The target was inositol-1-monophosphatase from Thalassospira.

Target sequence: MGDDIKLDLDARFEHARDVIRHAGERAMEYFDGTAGDLEVEAKENPLDMVSIADKNVEAIIRDQIGDSFPEDGFLGEEMGIEKGDNDCLWVIDPIDGTACFVNQMPSWCISIGLVVKGKIELALIYQPVGDELFTAKRGEGAFVNGEPIKASDVKTVGDGPMGLGMSHRTTSDAITPFIKDLLDRKGIFMRNGSGALSMAYAAAGRLIGYYEPHINPWDCMAGILLMQEAGGWANDYLGVPNALEDGAPILTAGPNVAEELRCMTGVSK

Starting nanobody, numbered sequentially along the chain: QVQLQESGGGLVQAGGSLRLSCAASGSISRMVAMTWYRQAPGKQREWVATMYRKYPDDYASSVEGRFTLSRDNAKNTVYLQMNSLKPEDTAVYYCNLDDYSGMYWGQGTQVTVSS

Predicted complex (target, then binder):
């Protein structure tokens, strides 16, 4: 990429930072109940909930980014794909952790990633309740509220908590062998209800990594880059055929436990 | 600072129709969303419908097919056409504007549907 592309990415990052904070303020108005009661609708599975907050926060993000960068495309959980006229694709989860959100639990976040020609170039994850903004630009490191972060440097899975994700579509056979293996190795796991937030915590060294047998792209684009820029490892999610349509497995890991976790999960590349 | 004024409420018999208006003191052509909520006495406020600037309108299941959003950008006004009204539609109806500068509320307009 030439100097013009890097300059364009800086402008996009600065704007996206403003946008994600604005979106967070609006999400907090729904979370605190000041915008009124949420109508929770069941999707295909009654436990996979969508709210008006999700839809409205995604619209805010798309409109504010699109007004400044009208040729960019979007892929979002709530409003789907919107093809752009350039190679920039914003991948948005307006509220990751909606079960926590609608039940007034703080473990939810907004996730924004920018993909350009198959590479994740920008990552922003904002947790409004805790007021923590996790950011990365490719090649420039990872940060929380402007302070550098790094992945956990522990050498075995027994030396720190592992992030773990599952949905109502996750079968017991997909996840219980990993849980058993982890516990046999004297590890523990934490499931907070938000994959994107857990991956931000892993990039910050608060978890040793994150594993989900199948995750949608809007939950993991930002978390992948955050981990990579924090000195950790992530699998080649976008290298999986049709990952943007169908999802794929995700493993992110601190550098010294990545080999062990790859063996335990079978997520090798 | 944007101000919103709802109007068009009133008393109507079941099966009847009303059109609510939400007039903004400034331009709505570049709004993010205009949302109608309602609140019946002793109940929590509930979402009714949302108009987006460039995405499809969205409706609560309880009103879908009966209520329709529209707008007039020249008058900076969003409308809620309410048809086939039922007594359970009785409430104060509030409009909400979300634009880049903030989130703004109207004062509400009473809708009463008698049997």
């Amino acid at each position: 990429m030439g100097d013009d592309i890097k300059l364009d990415l800086d402008a996009r990052f600065e704007h996206a930072r403003d946008v994600i904070r604005h979106a967070g303020e609006r999400a907090m108005e729904y979370f605190d109940g000041t915008a009124g009661d949420l109508e929770v609708e069941a999707k295909e599975n009654p436990l996979d909930m969508v709210s008006i907050a999700d839809k409205n926060v995604e619209a805010i993000i798309r409109d504010q980014i699109g007004d400044s960068f009208p040729e960019d495309g979007f892929l979002g959980e709530e409003m789907g794909i919107e093809k752009g006229d350039n190679d920039c694709l914003w991948v948005i989860d307006p509220i990751d952790g909606t079960a926590c959100f609608v039940n007034q639990m703080p473990s939810w976040c907004i996730s924004i990633g920018l993909v350009v020609k198959g590479k994740i170039e920008l990552a922003l994850i904002y947790q409004p309740v805790g007021d923590e903004l996790f950011t990365a630009k490719r090649g420039e490191g990872a940060f929380v509220n402007g302070e550098p972060i790094k992945a956990s440097d522990v050498k075995t899975v027994g030396d720190g908590p592992m992030g773990l994700g599952m949905s109502h579509r996750t079968t017991s056979d997909a996840i219980t062998p990993f849980i058993k293996d982890l516990l046999d190795r004297k590890g523990i796991f934490m499931r907070n209800g938000s994959g994107a937030l857990s991956m931000a915590y892993a990039a910050a060294g608060r978890l040793i990594g994150y594993y989900e047998p199948h995750i949608n792209p809007w939950d993991c684009m930002a978390g992948i880059l955050l981990m990579q820029e924090a000195g950790g490892w992530a699998n080649d999610y976008l290298g999986v055929p049709n990952a943007l349509e169908d999802g794929a497995p995700i493993l992110t890991a601190g550098p010294n436990v990545a080999e062990e976790l790859r063996c335990m999960t079978g997520v090798s590349k | 600072q944007v101000q919103l004024q709802e109007s068009g409420g009133g008393l109507v018999q079941a099966g009847g129709s009303l059109r609510l208006s939400c007039a903004a003191s400034g331009s709505i052509s570049r709004m993010v969303a205009m949302t109608w909520y309602r609140q019946a006495p002793g109940k929590q406020r509930e979402w009714v419908a949302t108009m987006y600037r460039k995405y499809p309108d969205d409706y609560a299941s309880s009103v879908e097919g009966r209520f329709t959003l529209s707008r007039d950008n020249a008058k900076n006004t969003v409308y809620l056409q309410m048809n086939s009204l039922k007594p359970e539609d009785t409430a104060v109806y509030y409009c909400n504007l979300d634009d880049y500068s903030g989130m703004y509320w109207g004062q509400g307009t009473q809708v009463t549907v008698s049997s």

Every structure and outcome here came from computation, and none was measured in a laboratory.

The first design changed the binder's threonine 35 to phenylalanine in CDR1, where the threonine only grazed target Asn56. According to the prediction, the mutation made the binder no better or worse at holding the target. The ring settled against target Ile52 and Asn56, so there appeared to be room for it, but the added contact brought no clear benefit. The starting nanobody remained the parent sequence.

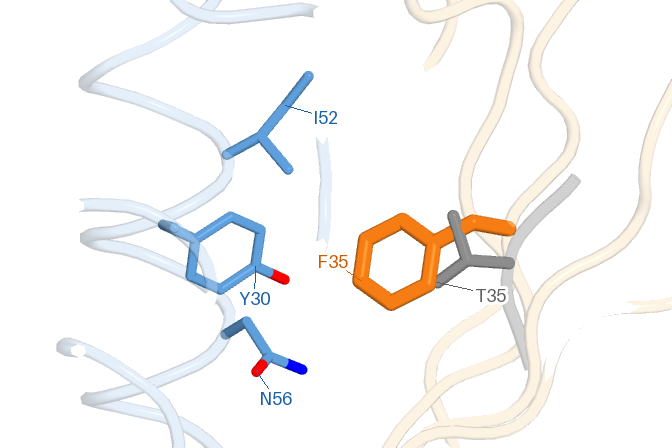
Threonine 35 to phenylalanine, with the old side chain in gray, the new one in orange, and target Tyr30, Ile52 and Asn56 in blue. In every panel, a dashed line is a polar contact in that particular model; a bond that most other predictions lack is treated as absent in the text.

The second design combined tyrosine 52 to phenylalanine in CDR2 with aspartate 98 to tyrosine in CDR3. Tyr52 had hydrogen-bonded to target Asn56 and rested against Ala59 and Met79, while Asp98 had formed a salt bridge with target Arg26. Put simply, this binder was predicted to stick far less tightly, and it was discarded. Phe52 still packed against the target but lacked the hydroxyl for the hydrogen bond. Tyr98 touched target Arg26, Tyr30, Asn56 and Ile60 and bonded to the Arg26 backbone, while binder Asp99 lost its backbone bond to that arginine. The extra packing probably could not replace the lost polar pairings, though either mutation could have been responsible.

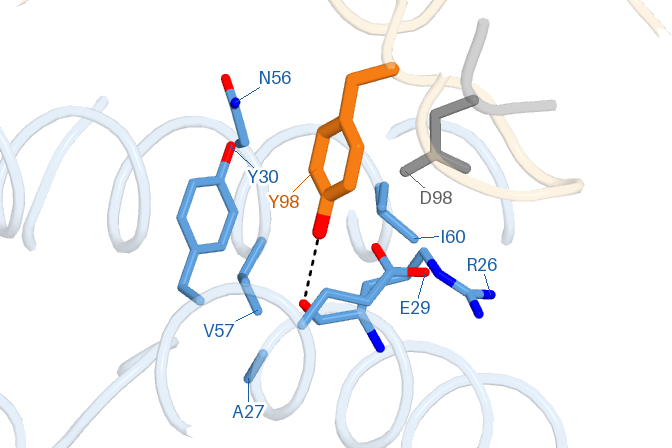
Aspartate 98 to tyrosine, shown with target residues including Arg26, Tyr30, Asn56 and Ile60.

Next came arginine 53 to glutamate in CDR2, where the arginine had formed salt bridges with target Asp63 and Asp67. Bearing this mutation, the binder held the target with about the same computed strength, and the parent sequence stayed. Glu53 made no lasting contact, but neighboring Lys54 paired with target Asp63, which may have cushioned the charge reversal.

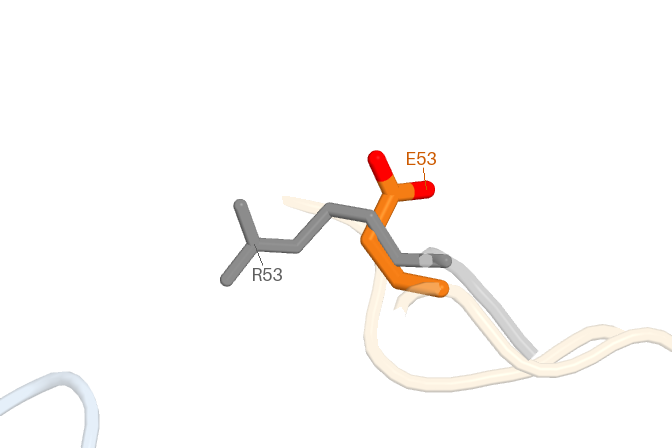
Arginine 53 to glutamate, with the old binder overlaid on the new pose and no target residue near enough to draw.

The fourth design paired arginine 30 to proline in CDR1 with arginine 53 to lysine. Both arginines had formed salt bridges with target Asp67, and Arg53 with Asp63 as well. The predicted effect, relative to the parent sequence, was to reduce binding, so neither mutation was kept. Pro30 had no stable contact, and Lys53 hardly reached the two aspartates. Since Arg53 alone had been replaceable, the cost may have come from losing both arginines together or from proline constraining the loop.

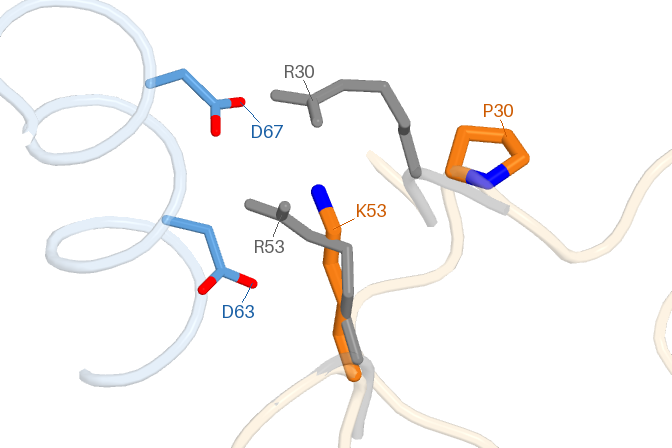
Arginine 53 to lysine and arginine 30 to proline, with target Asp63 and Asp67.

The fifth design changed methionine 103 to threonine in CDR3, where the methionine had lain against target Arg26 and Glu29. In the model, this rendered the binder no more or less sticky. Thr103 hydrogen-bonded to target Glu29, apparently an even trade for the lost packing, and the mutation was not adopted.

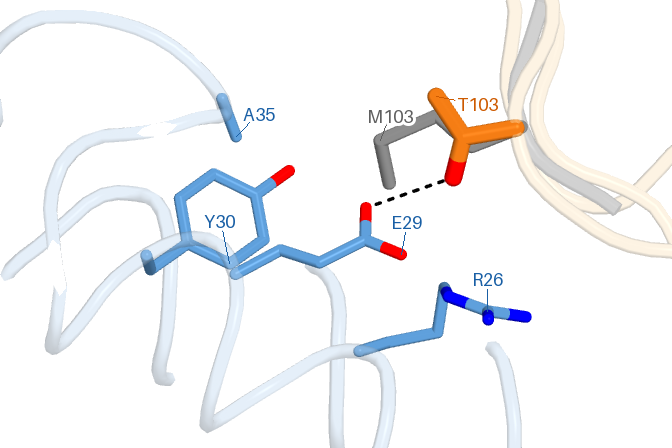
Methionine 103 to threonine, with target Arg26, Glu29, Tyr30 and Ala35.

In CDR2, lysine 54 to serine replaced a residue that had formed a salt bridge with target Glu82. According to the prediction, the binder was about as good at holding the target as before. Ser54 hydrogen-bonded to target Asp63, so one polar contact perhaps stood in for another. The parent sequence was unchanged.

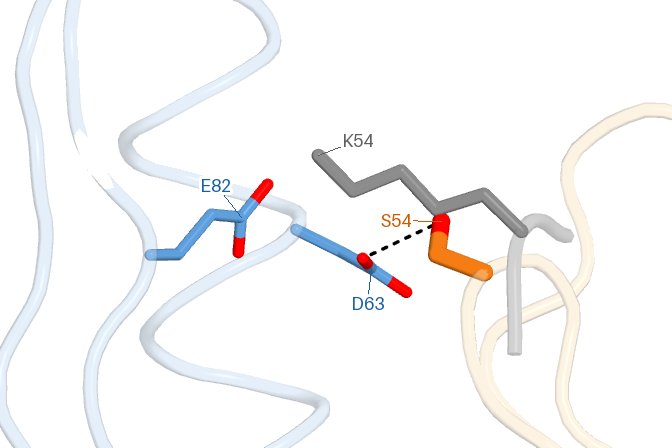
Lysine 54 to serine, with target Asp63 and Glu82.

The seventh design joined arginine 30 to leucine with tyrosine 55 to alanine. Arg30 had paired with target Asp67, while Tyr55, in CDR2, had leaned on target Arg62 and Met79 and hydrogen-bonded to Glu82. In short, this binder was expected to stick much as before, and the parent sequence stayed. Leu30 found no steady partner, and Ala55 touched only target Met79, suggesting that the lost contacts contributed little.

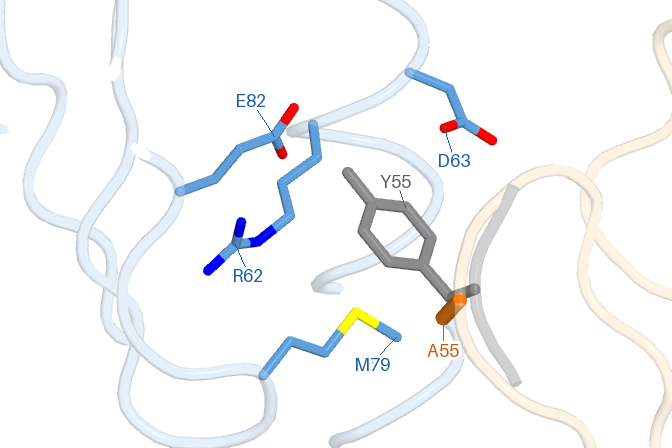
Tyrosine 55 to alanine, with target Arg62, Asp63, Met79 and Glu82.

The eighth design made two CDR3 mutations, aspartate 98 to tyrosine and glycine 102 to proline. Asp98 had formed its salt bridge with target Arg26, which Gly102 merely brushed. Bearing both, the binder was modelled as binding less strongly and was set aside. Tyr98 again lay against target Arg26, Tyr30, Asn56 and Ile60, while Pro102 skimmed Arg26 and Glu29. Both designs containing Tyr98 had now fallen behind, which hinted that the salt bridge mattered, although this mutation was never tested alone.

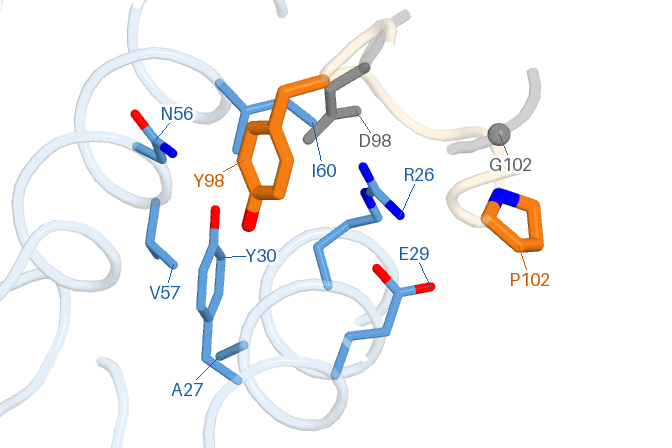
Aspartate 98 to tyrosine and glycine 102 to proline, with target residues including Arg26, Glu29, Tyr30 and Ile60.

The ninth design combined alanine 33 to leucine in CDR1 with methionine 103 to serine. Ala33 had made no consistent contact, and Met103 had rested on target Arg26 and Glu29. The predicted effect was to improve binding, and this design became the parent sequence. Leu33 reached target Asn56 and Ile60, Ser103 stayed against Arg26, and the binder's framework residues Arg45 and Trp47 gained hydrogen bonds to the target backbone. Leucine plausibly covered nonpolar helix surface that alanine was too short to reach, but the contributions of the two mutations could not be separated.

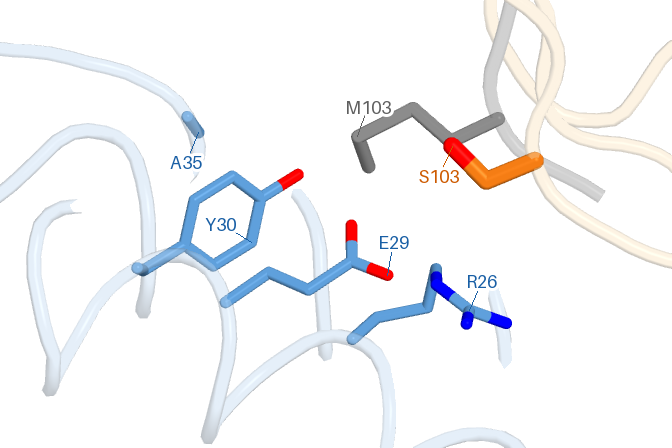
Methionine 103 to serine, with target Arg26, Glu29, Tyr30 and Ala35.

The tenth design changed tyrosine 100 to glycine in CDR3. In the new parent sequence, the tyrosine had lain against target Gln64 and Asp67 and hydrogen-bonded to the latter. In the model, the mutation rendered the binder stickier, and it was carried forward. The Gly100 backbone bonded to target Gln64, while binder Asn96 and Ser103 both gained hydrogen bonds to target Arg26. Glycine allows backbone shapes that other residues resist, which may have let the loop sit more favorably.

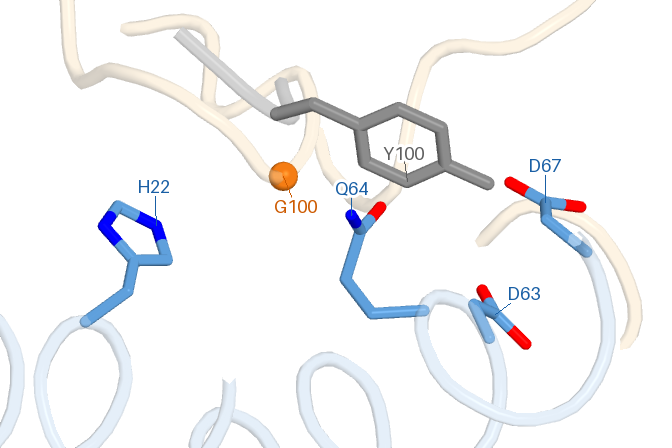
Tyrosine 100 to glycine, with target His22, Asp63, Gln64 and Asp67.

Next came tyrosine 55 to arginine, at a position where the ring now rested on target Ala59 and Met79. According to the prediction, this made the binder worse at holding the target, so Tyr55 stayed. Arg55 kept those contacts and added a salt bridge to target Asp63, but binder Arg30 and Lys54 lost their bridges to target Asp67 and Glu82. Alanine had been tolerated here in an earlier pair, so the likelier problem was a third consecutive positive charge beside Arg53 and Lys54.

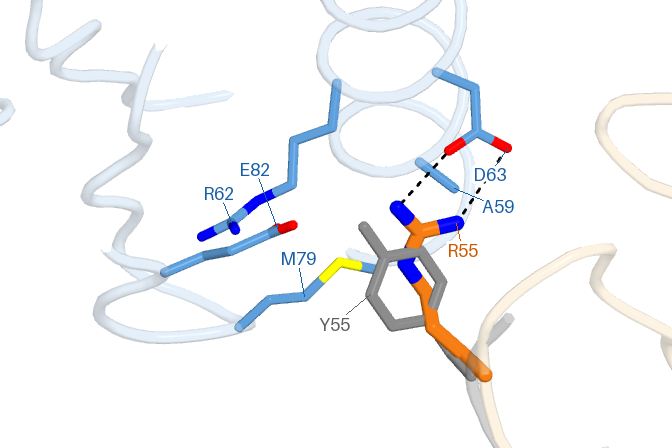
Tyrosine 55 to arginine, with target Ala59, Arg62, Asp63, Met79 and Glu82.

The twelfth design changed asparagine 96 to tryptophan in CDR3, where the asparagine had hydrogen-bonded to target Arg26. Put simply, the binder was predicted to stick less tightly, and the mutation was dropped. Trp96 pressed against that arginine, but binder Ser103 lost its bond to it, and Leu33 lost contact with target Ile60. The bulky ring may have nudged neighboring parts of the interface out of place.

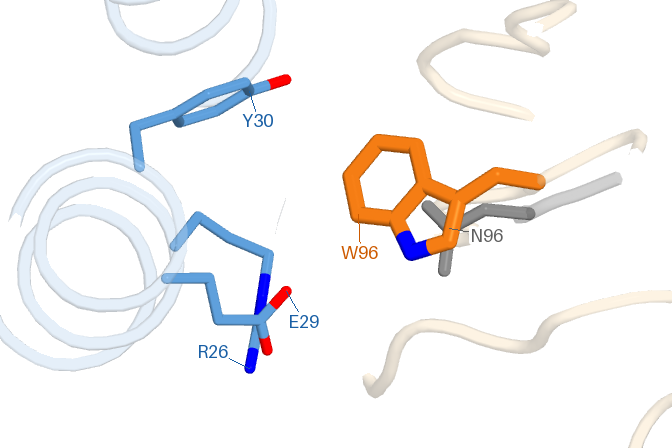
Asparagine 96 to tryptophan, with target Arg26, Glu29 and Tyr30.

Also in CDR3, aspartate 99 to serine altered a residue that only brushed target Gln64. Bearing this mutation, the binder bound less strongly in the prediction, so the parent sequence kept Asp99. Ser99 made the same glancing contact, and the binder's Gly100 backbone gained a hydrogen bond to target His22. The contacts did not explain the decline.

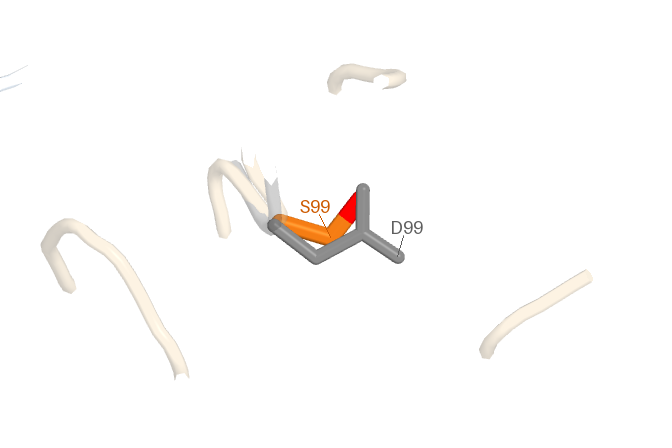
Aspartate 99 to serine, with no target residue near enough to draw.

The fourteenth design paired methionine 31 to phenylalanine with valine 32 to isoleucine in CDR1. Met31 had lacked a steady target contact, while Val32 had sat against target Ile60 and Asp63. The computed effect, relative to the parent sequence, was to improve binding, and both mutations were kept. Ile32 extended the packing to target Ala59, Phe31 still had no lasting contact, and binder Ser101 gained a hydrogen bond to target Gln64, although Arg30 lost its salt bridge and Asn96 its hydrogen bond. Isoleucine may have fitted the helix more fully, or phenylalanine may have supported the loop, but neither was tested alone.

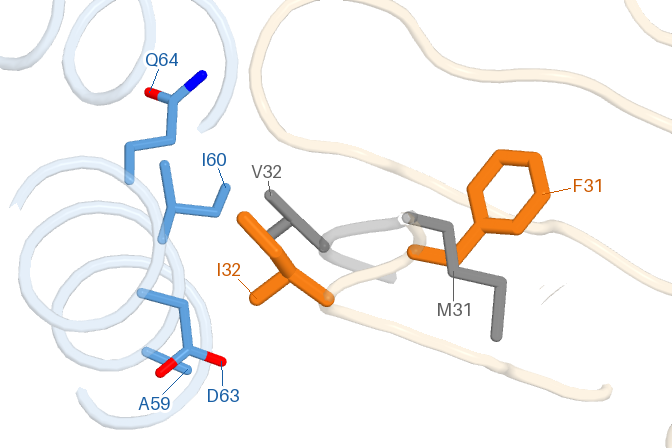
Valine 32 to isoleucine and methionine 31 to phenylalanine, with target Ala59, Ile60, Asp63 and Gln64.

That design was the best overall, carrying Phe31, Ile32, Leu33, Gly100 and Ser103. It was predicted to bind far better than the starting nanobody, and its interface was modelled with confidence.

Final sequence: QVQLQESGGGLVQAGGSLRLSCAASGSISRFILMTWYRQAPGKQREWVATMYRKYPDDYASSVEGRFTLSRDNAKNTVYLQMNSLKPEDTAVYYCNLDDGSGSYWGQGTQVTVSS

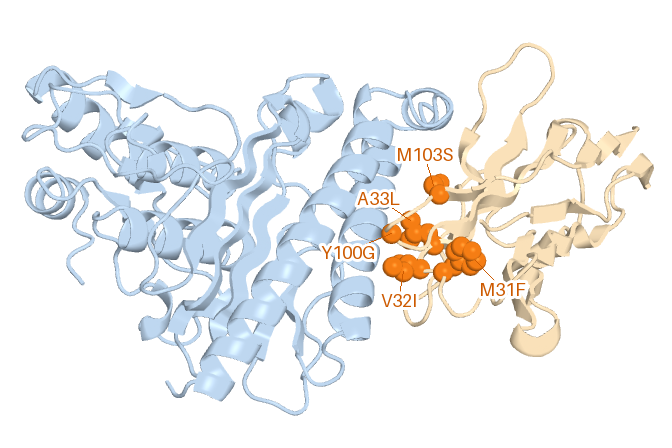
The whole final complex, with the target in pale blue, the binder in pale orange and the side chains that differ from the start as orange spheres.

Overall, the predictions favored a binder that covered the target helix around Asn56, Ala59 and Ile60 with branched nonpolar side chains at positions 32 and 33, alongside a hydrogen-bonding tyrosine at 52. In CDR3, they favored aspartate at 98 facing target Arg26, aspartate at 99 and glycine at 100, and they accepted a small polar residue at 103. The preferences at 32, 33, 52 and 98 were less certain because they came from paired mutations. Binder Trp47 against target Ile52 and binder Asp58 paired with target Lys55 also supported the interface but were never varied, whereas the salt bridges of binder Arg53 and Lys54 were individually replaceable. The predictions argued against tryptophan at 96, arginine at 55 and serine at 99, and against the combinations that introduced a loop proline or traded the charge at 98 for an aromatic ring.